Client: An aspartate in a loop of my target, a zinc-binding protein, faces a pair of arginines on my 82-residue minibinder.

The target sequence: MIQRQDYRKLPIVYACSGCSSAAQTANYIALKLDRDGEAEMSCISGVGGNVAHLVNIARSGRPIIALDGCPLACTLHCLAQRRISADYHLQLHEHGVRKKYHADFDREQADRIAAEVALEARRLRTQEDSEKNVDSEPTDCRTSKSGQA

The starting binder: SLEELIEELFRIRRKFQRVVLELYEKGLISEDEMDKAFDKAFEMGLFIEELSKNKELEKKGKELLKAFKELYKEAKEIKENN

Backbone model:
């Protein structure tokens, strides 16, 4: 069973909460990344609503993946209200996802896109691990001495 | 390469945000100081988006990277001196 601390090392993923099939695709992808252990999904509406605990999660310095279903980019705008930007932003309409109302999303399309986002999540996580071992940082981060070389 | 510069900008922004939040949680900086620091990190995010569209901004990107490394160093020194 994955513990809470294991999730804290993952990138954070936010997805827009609209009612269209494109927004539902974004939400599905975020949930799948979370369930597959690729990213930890957090609450975009809490960030947009300025809920202190949820804003602090967004401020944690963890890499942020933002998924938006359409060009309105509501996920990015919620983050921007708290002066937070994403490390990776995906606009699903640029990946062939059509916006439909009162209709289900294409699950096979969503799974394919989720695999692409998972690769990016892994790249971001690998960056964090390398950063701990490779040093252009302050002395505290270089207690192993290897950062001086 | 432009890609490597963008990755470094993202990484230094995250390092800076992390240490700033830590200083705030320890009471070493005010909420206003933390908010101003996050404004700077947000402005870097906007710049990274422009840099990804226009490689002519690469020199400015390198200057920004250097400036943020100095901001990070200053924040770390506050932590170390307290």
């Amino acid at each position: 069973m994955i513990q809470r601390q294991d999730y804290r090392k993952l990138p954070i993923v936010y997805a827009c909460s609209g009612c269209s099939s494109a927004a539902q695709t974004a939400n599905y992808i975020a949930l799948k990344l979370d369930r597959d252990g690729e990213a930890e999904m957090s609450c975009i509406s809490g960030v947009g609503g300025n809920v202190a605990h949820l804003v602090n999660i967004a401020r944690s310095g963890r890499p942020i993946i933002a998924l938006d279903g359409c060009p309105l980019a509501c996920t990015l705008h919620c983050l921007a209200q708290r002066r937070i930007s994403a490390d990776y932003h995906l606009q699903l309409h640029e990946h062939g996802v059509r916006k439909k109302y009162h209709a289900d999303f294409d699950r096979e399309q969503a799974d394919r896109i989720a695999a692409e986002v998972a690769l990016e999540a892994r790249r971001l996580r690998t960056q964090e691990d390398s950063e701990k071992n490779v040093d252009s940082e302050p002395t505290d981060c270089r207690t192993s001495k290897s950062g001086q070389a | 390469s432009l890609e490597e510069l963008i990755e470094e900008l993202f990484r230094i922004r995250r390092k800076f945000q992390r240490v700033v939040l830590e200083l705030y949680e320890k009471g070493l900086i005010s909420e206003d100081e933390m908010d101003k620091a996050f404004d700077k990190a947000f402005e870097m995010g906007l710049f990274i988006e422009e840099l990804s569209k226009n490689k002519e901004l690469e020199k400015k990107g390198k200057e920004l990277l250097k400036a943020f490394k100095e901001l990070y160093k200053e924040a770390k020194e506050i932590k170390e001196n307290n």

How do they fit together?

Consultant: Every structure and outcome here is computed, and none is measured. That aspartate is target Asp87, which forms salt bridges with Arg13 and Arg14 on the binder's first helix. Further along that helix, Arg18 pairs with target Glu128. From the binder's second helix, Phe38 lies against target Arg59, Asp39 pairs with target Arg83, and Phe42 covers the stretch from target Ala80 to Ser85.

Client: What does R14Y/K69H do?

Consultant: The predicted effect is strongly negative, with no reliable binding arrangement. Binder Arg14 rests on target Gly61 and Pro63, pairs with Asp87 and Glu128, and hydrogen-bonds to Gln127. Tyrosine lacks its charge, which is the likelier problem, since Lys69 on the binder's third helix has no lasting target contact. The substitutions aren't separated, though.

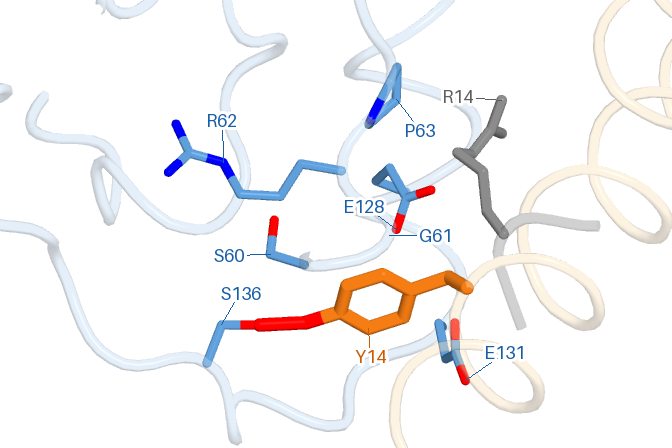
R14Y near target Gly61, Pro63 and Glu128, with the old side chain gray, the new one orange and target residues blue. Each close-up shows one of several predicted models, with close polar atoms joined by dashes; some don't hold up in repeat predictions, and the text doesn't count them.

Client: And F42L?

Consultant: Its predicted effect is negative. Binder Phe42 spreads its ring across target Ala80, Arg83, Ile84 and Ser85, and with leucine the complex becomes uncertain. Leucine is hydrophobic too, so this patch may need a broad, flat surface.

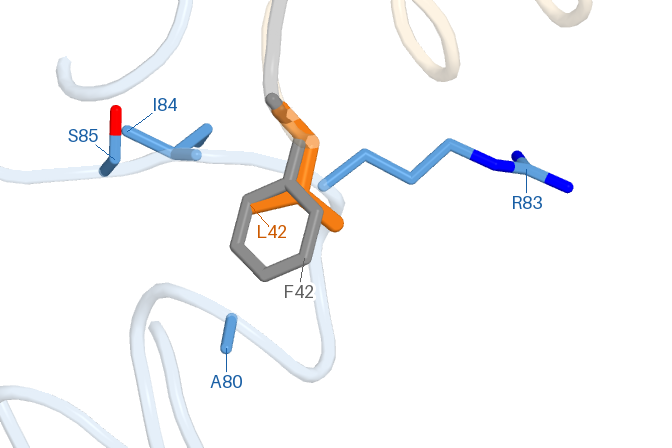
F42L beside target Ala80, Arg83, Ile84 and Ser85.

Client: How does K15L/L21E fare?

Consultant: The prediction is sharply negative, and the binder finds no convincing placement. On its first helix, Lys15 forms a salt bridge with target Glu131, while Leu21 leans on target Arg59. The variant removes a charge from the former and puts one on the latter; either could be responsible.

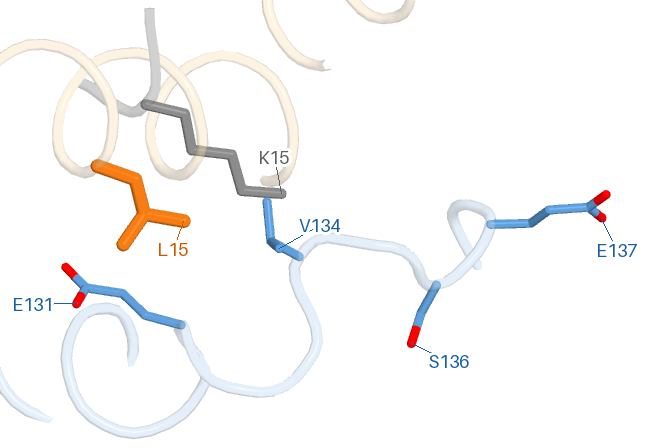
K15L with target Glu131, Val134, Ser136 and Glu137.

Client: What about R14E/F42W?

Consultant: A large negative effect is predicted, with no dependable model of the complex. Glutamate at binder position 14 would probably repel target Asp87 and Glu128, which the arginine attracts. Tryptophan may crowd the patch around target Ala80, but it can't be judged separately.

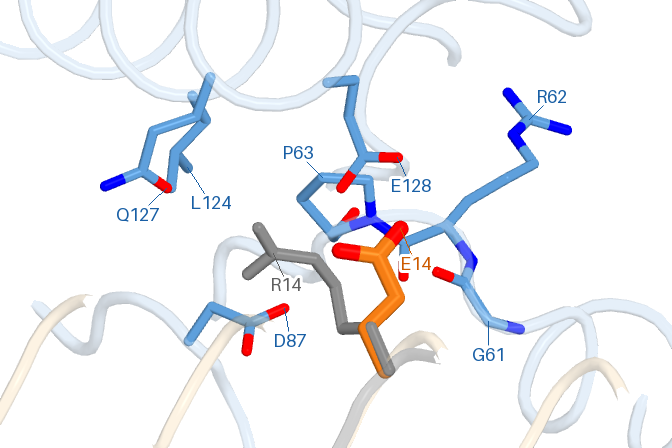
R14E laid onto the earlier design's pose, near target Pro63, Asp87 and Glu128.

Client: Where does L21Q/D39Y land?

Consultant: On the negative side, with the predicted docking left in doubt. Glutamine is more polar than the binder leucine resting on target Arg59, and tyrosine replaces the binder's salt bridge to target Arg83 with a bulky, neutral ring. Their shares of the loss are unknown.

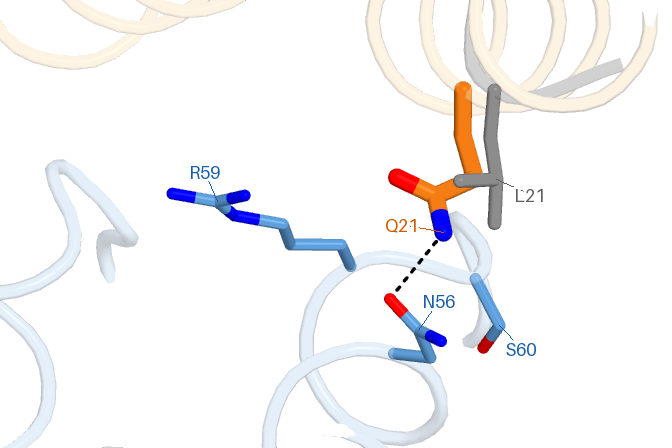
L21Q beside target Asn56, Arg59 and Ser60.

Client: What happens with R14F/F42A?

Consultant: The predicted effect is heavily negative, and no trustworthy complex emerges. The binder gives up both the charge facing target Asp87 and Glu128 and the ring covering target Ala80 and Ile84. Plausibly, each helix loses some grip.

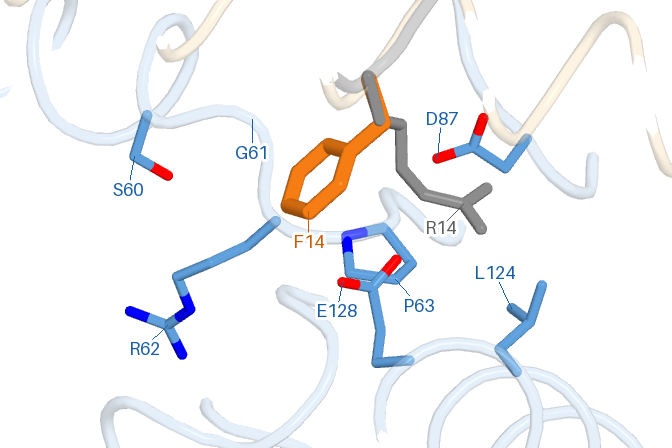
R14F overlaid on the earlier design's pose, with target Gly61, Pro63, Asp87 and Glu128.

Client: And F10H?

Consultant: The predicted effect is positive, and this becomes the working design. On the binder's first helix, Phe10 presses against target Asp87, whereas histidine only grazes Ala86 and Asp87. A smaller, polar ring may be a better neighbour for that charged group.

Other contacts adjust too. Binder Arg11 gains a salt bridge to target Glu131, against which binder Lys15 stops packing, and binder Arg13 trades its hydrogen bond to target Ser85 for packing.

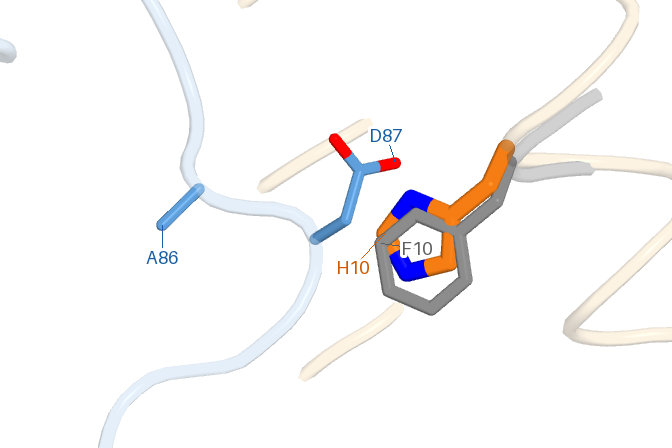
F10H next to target Ala86 and Asp87.

Client: What does E7Y/H10Y do to that design?

Consultant: It has a strongly negative predicted effect, leaving the binder's position unresolved. Binder Glu7, early in the first helix, lies against target Gln127 and near the positive Arg123. Losing that acid could hurt, as could a larger ring beside target Asp87.

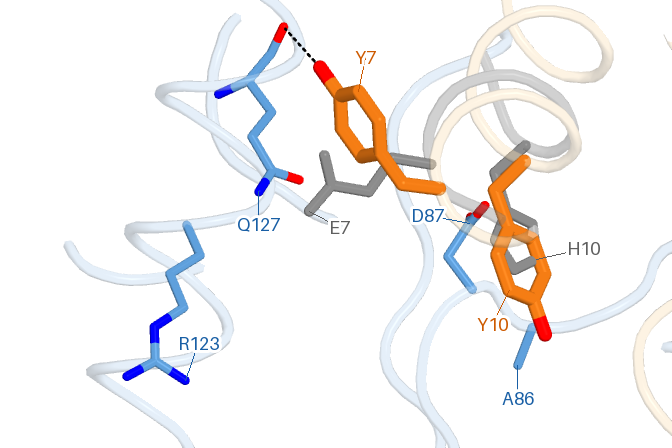
E7Y/H10Y with target Ala86, Asp87, Arg123 and Gln127.

Client: How about R13L/R14Q?

Consultant: Very negative, in the prediction, with no credible docking. These binder arginines both pair with target Asp87; Arg13 also rests on target Ser85, and Arg14 reaches target Glu128. Glutamine can hydrogen-bond, but neither replacement offers the positive charge those acids seem to need.

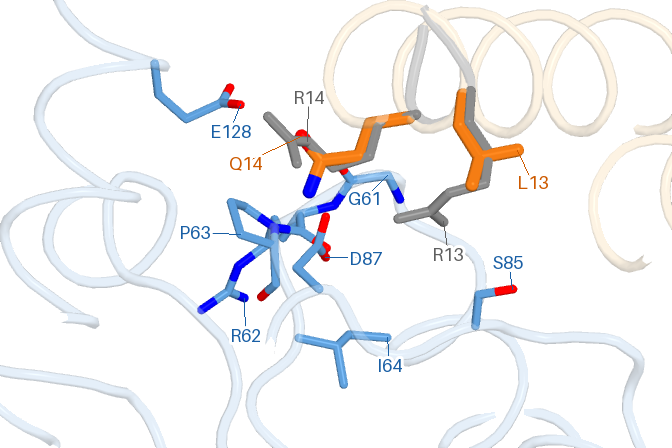
R13L/R14Q placed on the earlier design's pose, near target Ser85, Asp87 and Glu128.

Client: What comes of R18Y?

Consultant: A negative predicted effect. Binder Arg18 donates a hydrogen bond to the backbone of target Gly61, while tyrosine settles against target Ser60 and the binder shifts. Binder Arg14 takes over the Gly61 bond, binder Gln17 bonds to the backbone of target Arg83, and binder His10 closes on target Asp87. These gains apparently don't make up for the original arrangement.

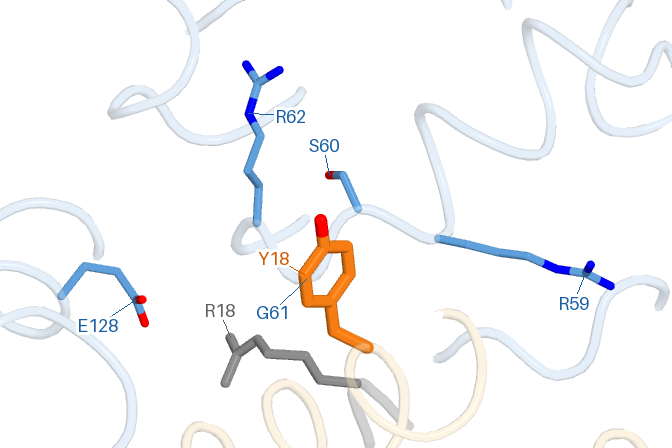
R18Y beside target Ser60, Gly61 and Glu128.

Client: And D39N/E49K?

Consultant: This pair is positive in the prediction, and both substitutions join the working design. On the binder's second helix, Asn39 hydrogen-bonds to target Arg83 in place of the aspartate's salt bridge. Lys49 brushes target Leu76 and His89, where the glutamate had no lasting contact.

Those modest changes don't clearly explain the gain. Making the binder less negative might help, but neither substitution can be credited alone.

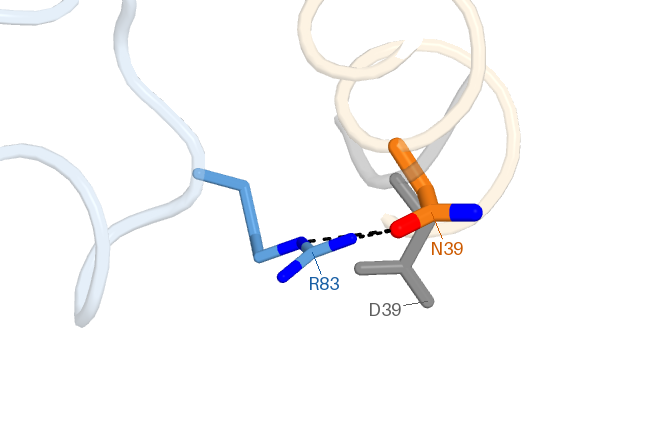
D39N facing target Arg83.

Client: What is the outcome of L2K/H10F?

Consultant: The predicted effect is markedly negative. Position 2, at the start of the binder's first helix, stays clear of the target either way. Phe10 again presses on target Asp87, and binder Arg13 and Arg14 recover hydrogen bonds to target Ser85 and Gln127. However, binder Arg18 and Phe38 lose their packing on target Gly61 and Ile84, respectively. This fits the earlier preference for histidine, though Lys2 could also disturb the binder's fold.

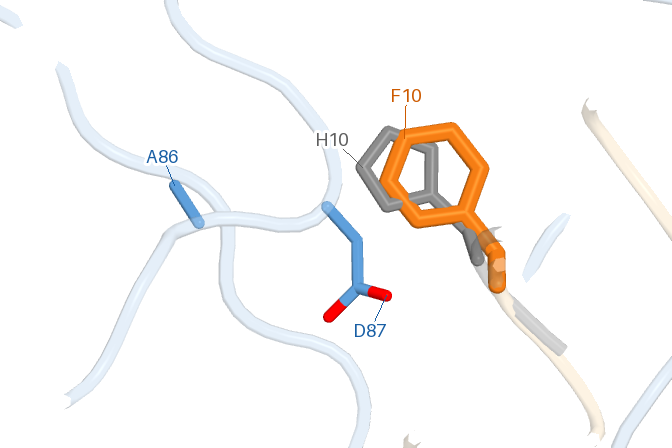
H10F beside target Ala86 and Asp87.

Client: What about H10T?

Consultant: Here the prediction is strongly negative. Histidine lightly touches target Ala86 and Asp87, and threonine skims only Asp87. The binder moves, losing Glu7's hydrogen bond to target Gln127 and Arg13's packing on target Ser85. Being small and polar evidently isn't enough; histidine's shape may matter, or threonine's branching may suit the helix poorly.

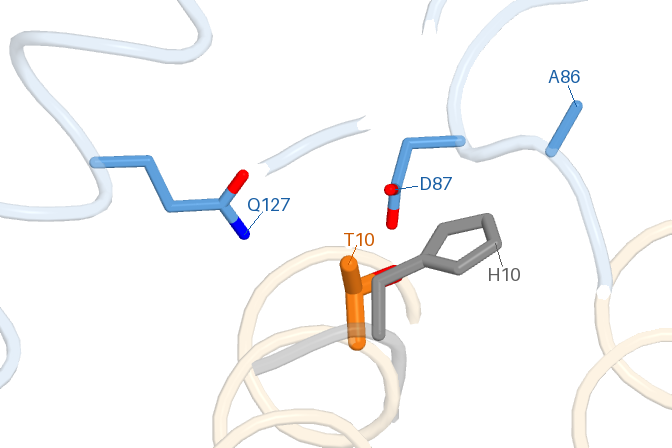
H10T with target Ala86, Asp87 and Gln127.

Client: How does R14V do?

Consultant: Its predicted effect is severely negative, with no well-defined complex. This isolates binder position 14. Valine is short and uncharged, so it presumably can neither stretch along target Gly61 and Pro63 nor pair with Asp87 and Glu128.

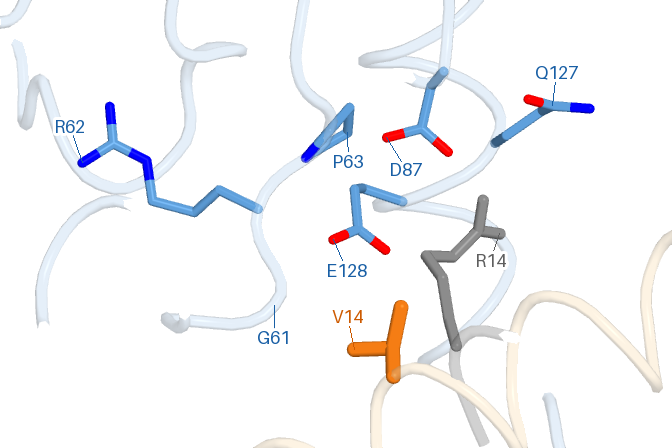
R14V near target Gly61, Pro63, Asp87 and Glu128.

Client: And R14F alone?

Consultant: Also strongly negative, and the predicted placement is again unreliable. A ring could in principle cover target Pro63, yet it offers nothing to the neighbouring acids. With valine's result, this suggests that hydrophobic bulk cannot replace the binder arginine's charged tip.

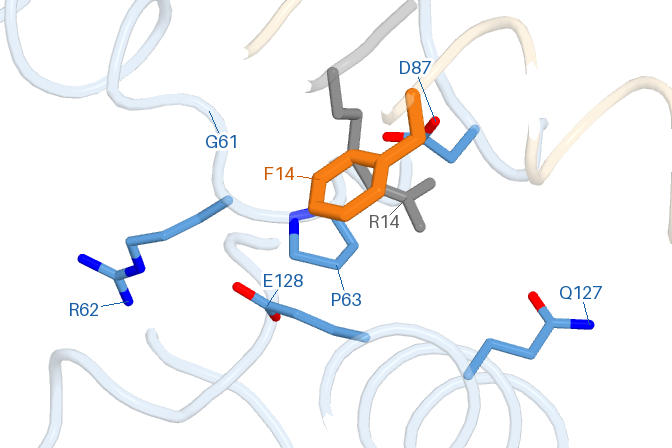
R14F near target Pro63, Asp87, Gln127 and Glu128.

Client: What does E7D/E25Q bring?

Consultant: A positive predicted effect, so the working design takes on both substitutions. Binder Asp7 does what Glu7 does, pairing with target Arg123 while resting against and hydrogen-bonding to target Gln127. Binder position 25, late in the first helix, has no persistent contact as either residue. The contacts don't account for the improvement; a shorter, less mobile acid or a lower negative charge might.

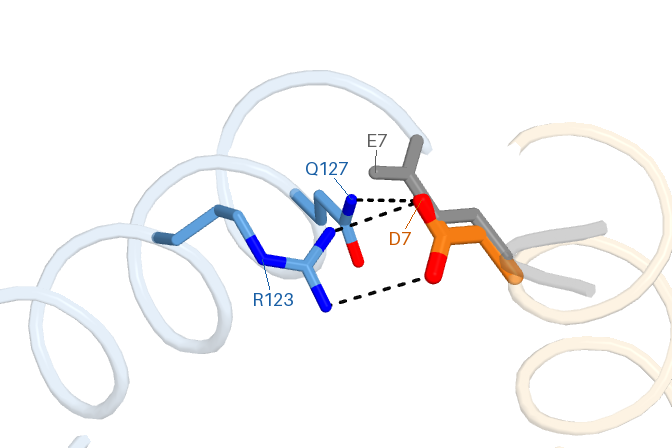
E7D with target Arg123 and Gln127.

Client: How about R14L/F42L?

Consultant: The effect is predicted to be very negative, with no secure docking. Leucine cannot form binder Arg14's salt bridges to target Asp87 and Glu128, and it offers less surface than binder Phe42 to target Ala80, Arg83 and Ile84. Both positions have already proved sensitive to single substitutions.

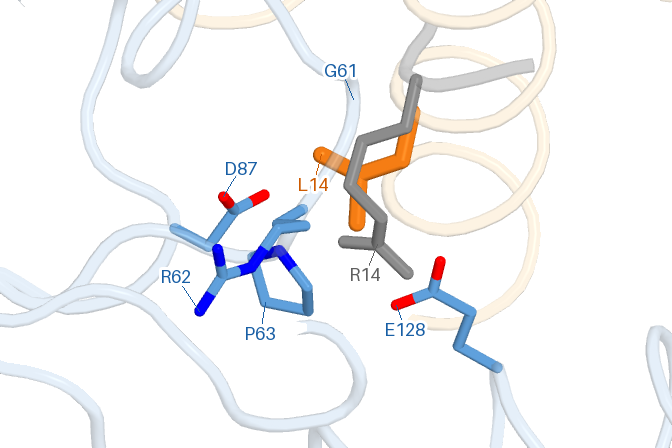
R14L beside target Gly61, Pro63, Asp87 and Glu128.

Client: And F38Y/G45M?

Consultant: The predicted effect is negative by a wide margin, and the complex is uncertain. On the binder's second helix, Phe38 nestles against target Arg59 and Ile84, and Gly45 just reaches target Ser85. An added hydroxyl and a long methionine might each crowd a close fit, but this variant can't say which.

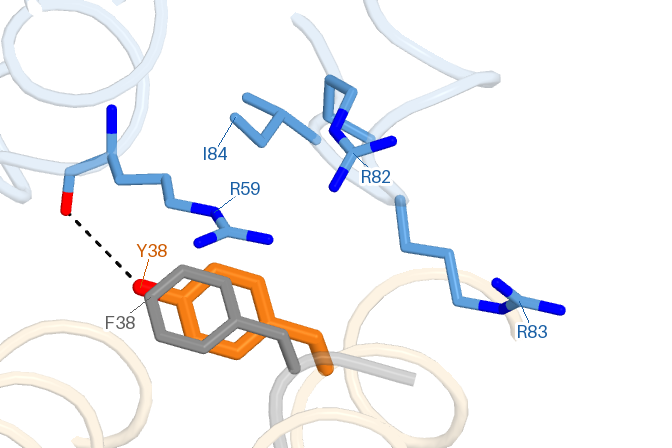
F38Y among target Arg59, Arg82, Arg83 and Ile84.

Client: What does Q17M do?

Consultant: It comes out negative in the prediction. On the binder's first helix, Gln17 makes glancing contact with target Arg59, Arg83 and Ile84. Methionine lies firmly against Arg59, but binder Leu21 loses its hold on that residue, and binder Arg11 and Arg13 stop packing on target Glu131 and Ser85. The new contact seems to come at its neighbours' expense.

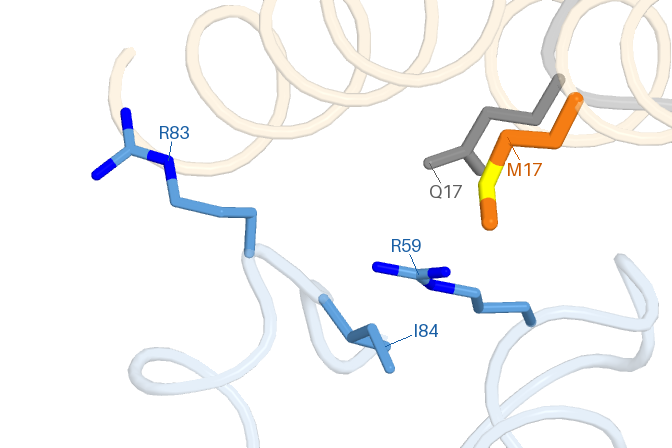
Q17M with target Arg59, Arg83 and Ile84.

Client: Which design is best overall?

Consultant: The one carrying E7D/F10H/E25Q/D39N/E49K. Its predicted advantage over the start is large, and its interface is modelled with confidence.

Its sequence: SLEELIDELHRIRRKFQRVVLELYQKGLISEDEMDKAFNKAFEMGLFIKELSKNKELEKKGKELLKAFKELYKEAKEIKENN

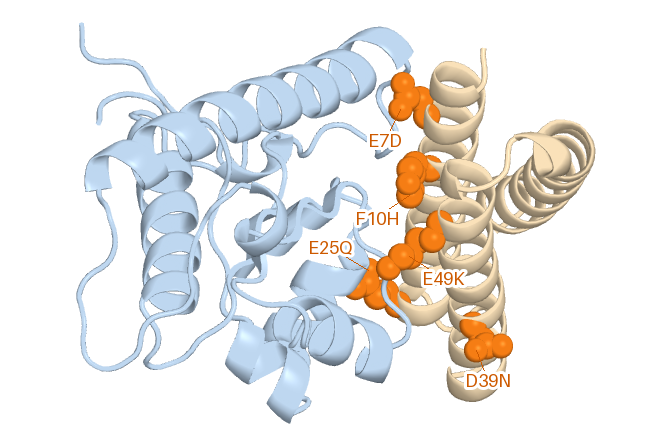
The whole final complex, with the target pale blue, the binder pale orange and side chains that differ from the start as orange spheres.

Client: So what does this target want from a binder?

Consultant: The predictions favor arginines along the first helix, above all binder Arg14, lying over target Gly61 and Pro63 and pairing with Asp87 and Glu128. Binder Arg18 adds a bond to the target's Gly61 backbone, while binder Arg13 and Arg11 meet target Asp87 and Glu131. Beside them, the preferred residues are histidine at binder position 10 and an acid at 7, facing target Arg123 and Gln127.

Around target Arg59, Ala80 and Ile84, they favor the binder's Phe42, with Phe38 and Leu21 also worth keeping, though those two change only in paired substitutions. A neutral amide at binder position 39 can serve target Arg83.

They argue against replacing binder Arg14, shrinking Phe42 to leucine, or placing tyrosine at 18, methionine at 17 or threonine at 10. Extra packing is not expected to pay when it displaces the contacts already there.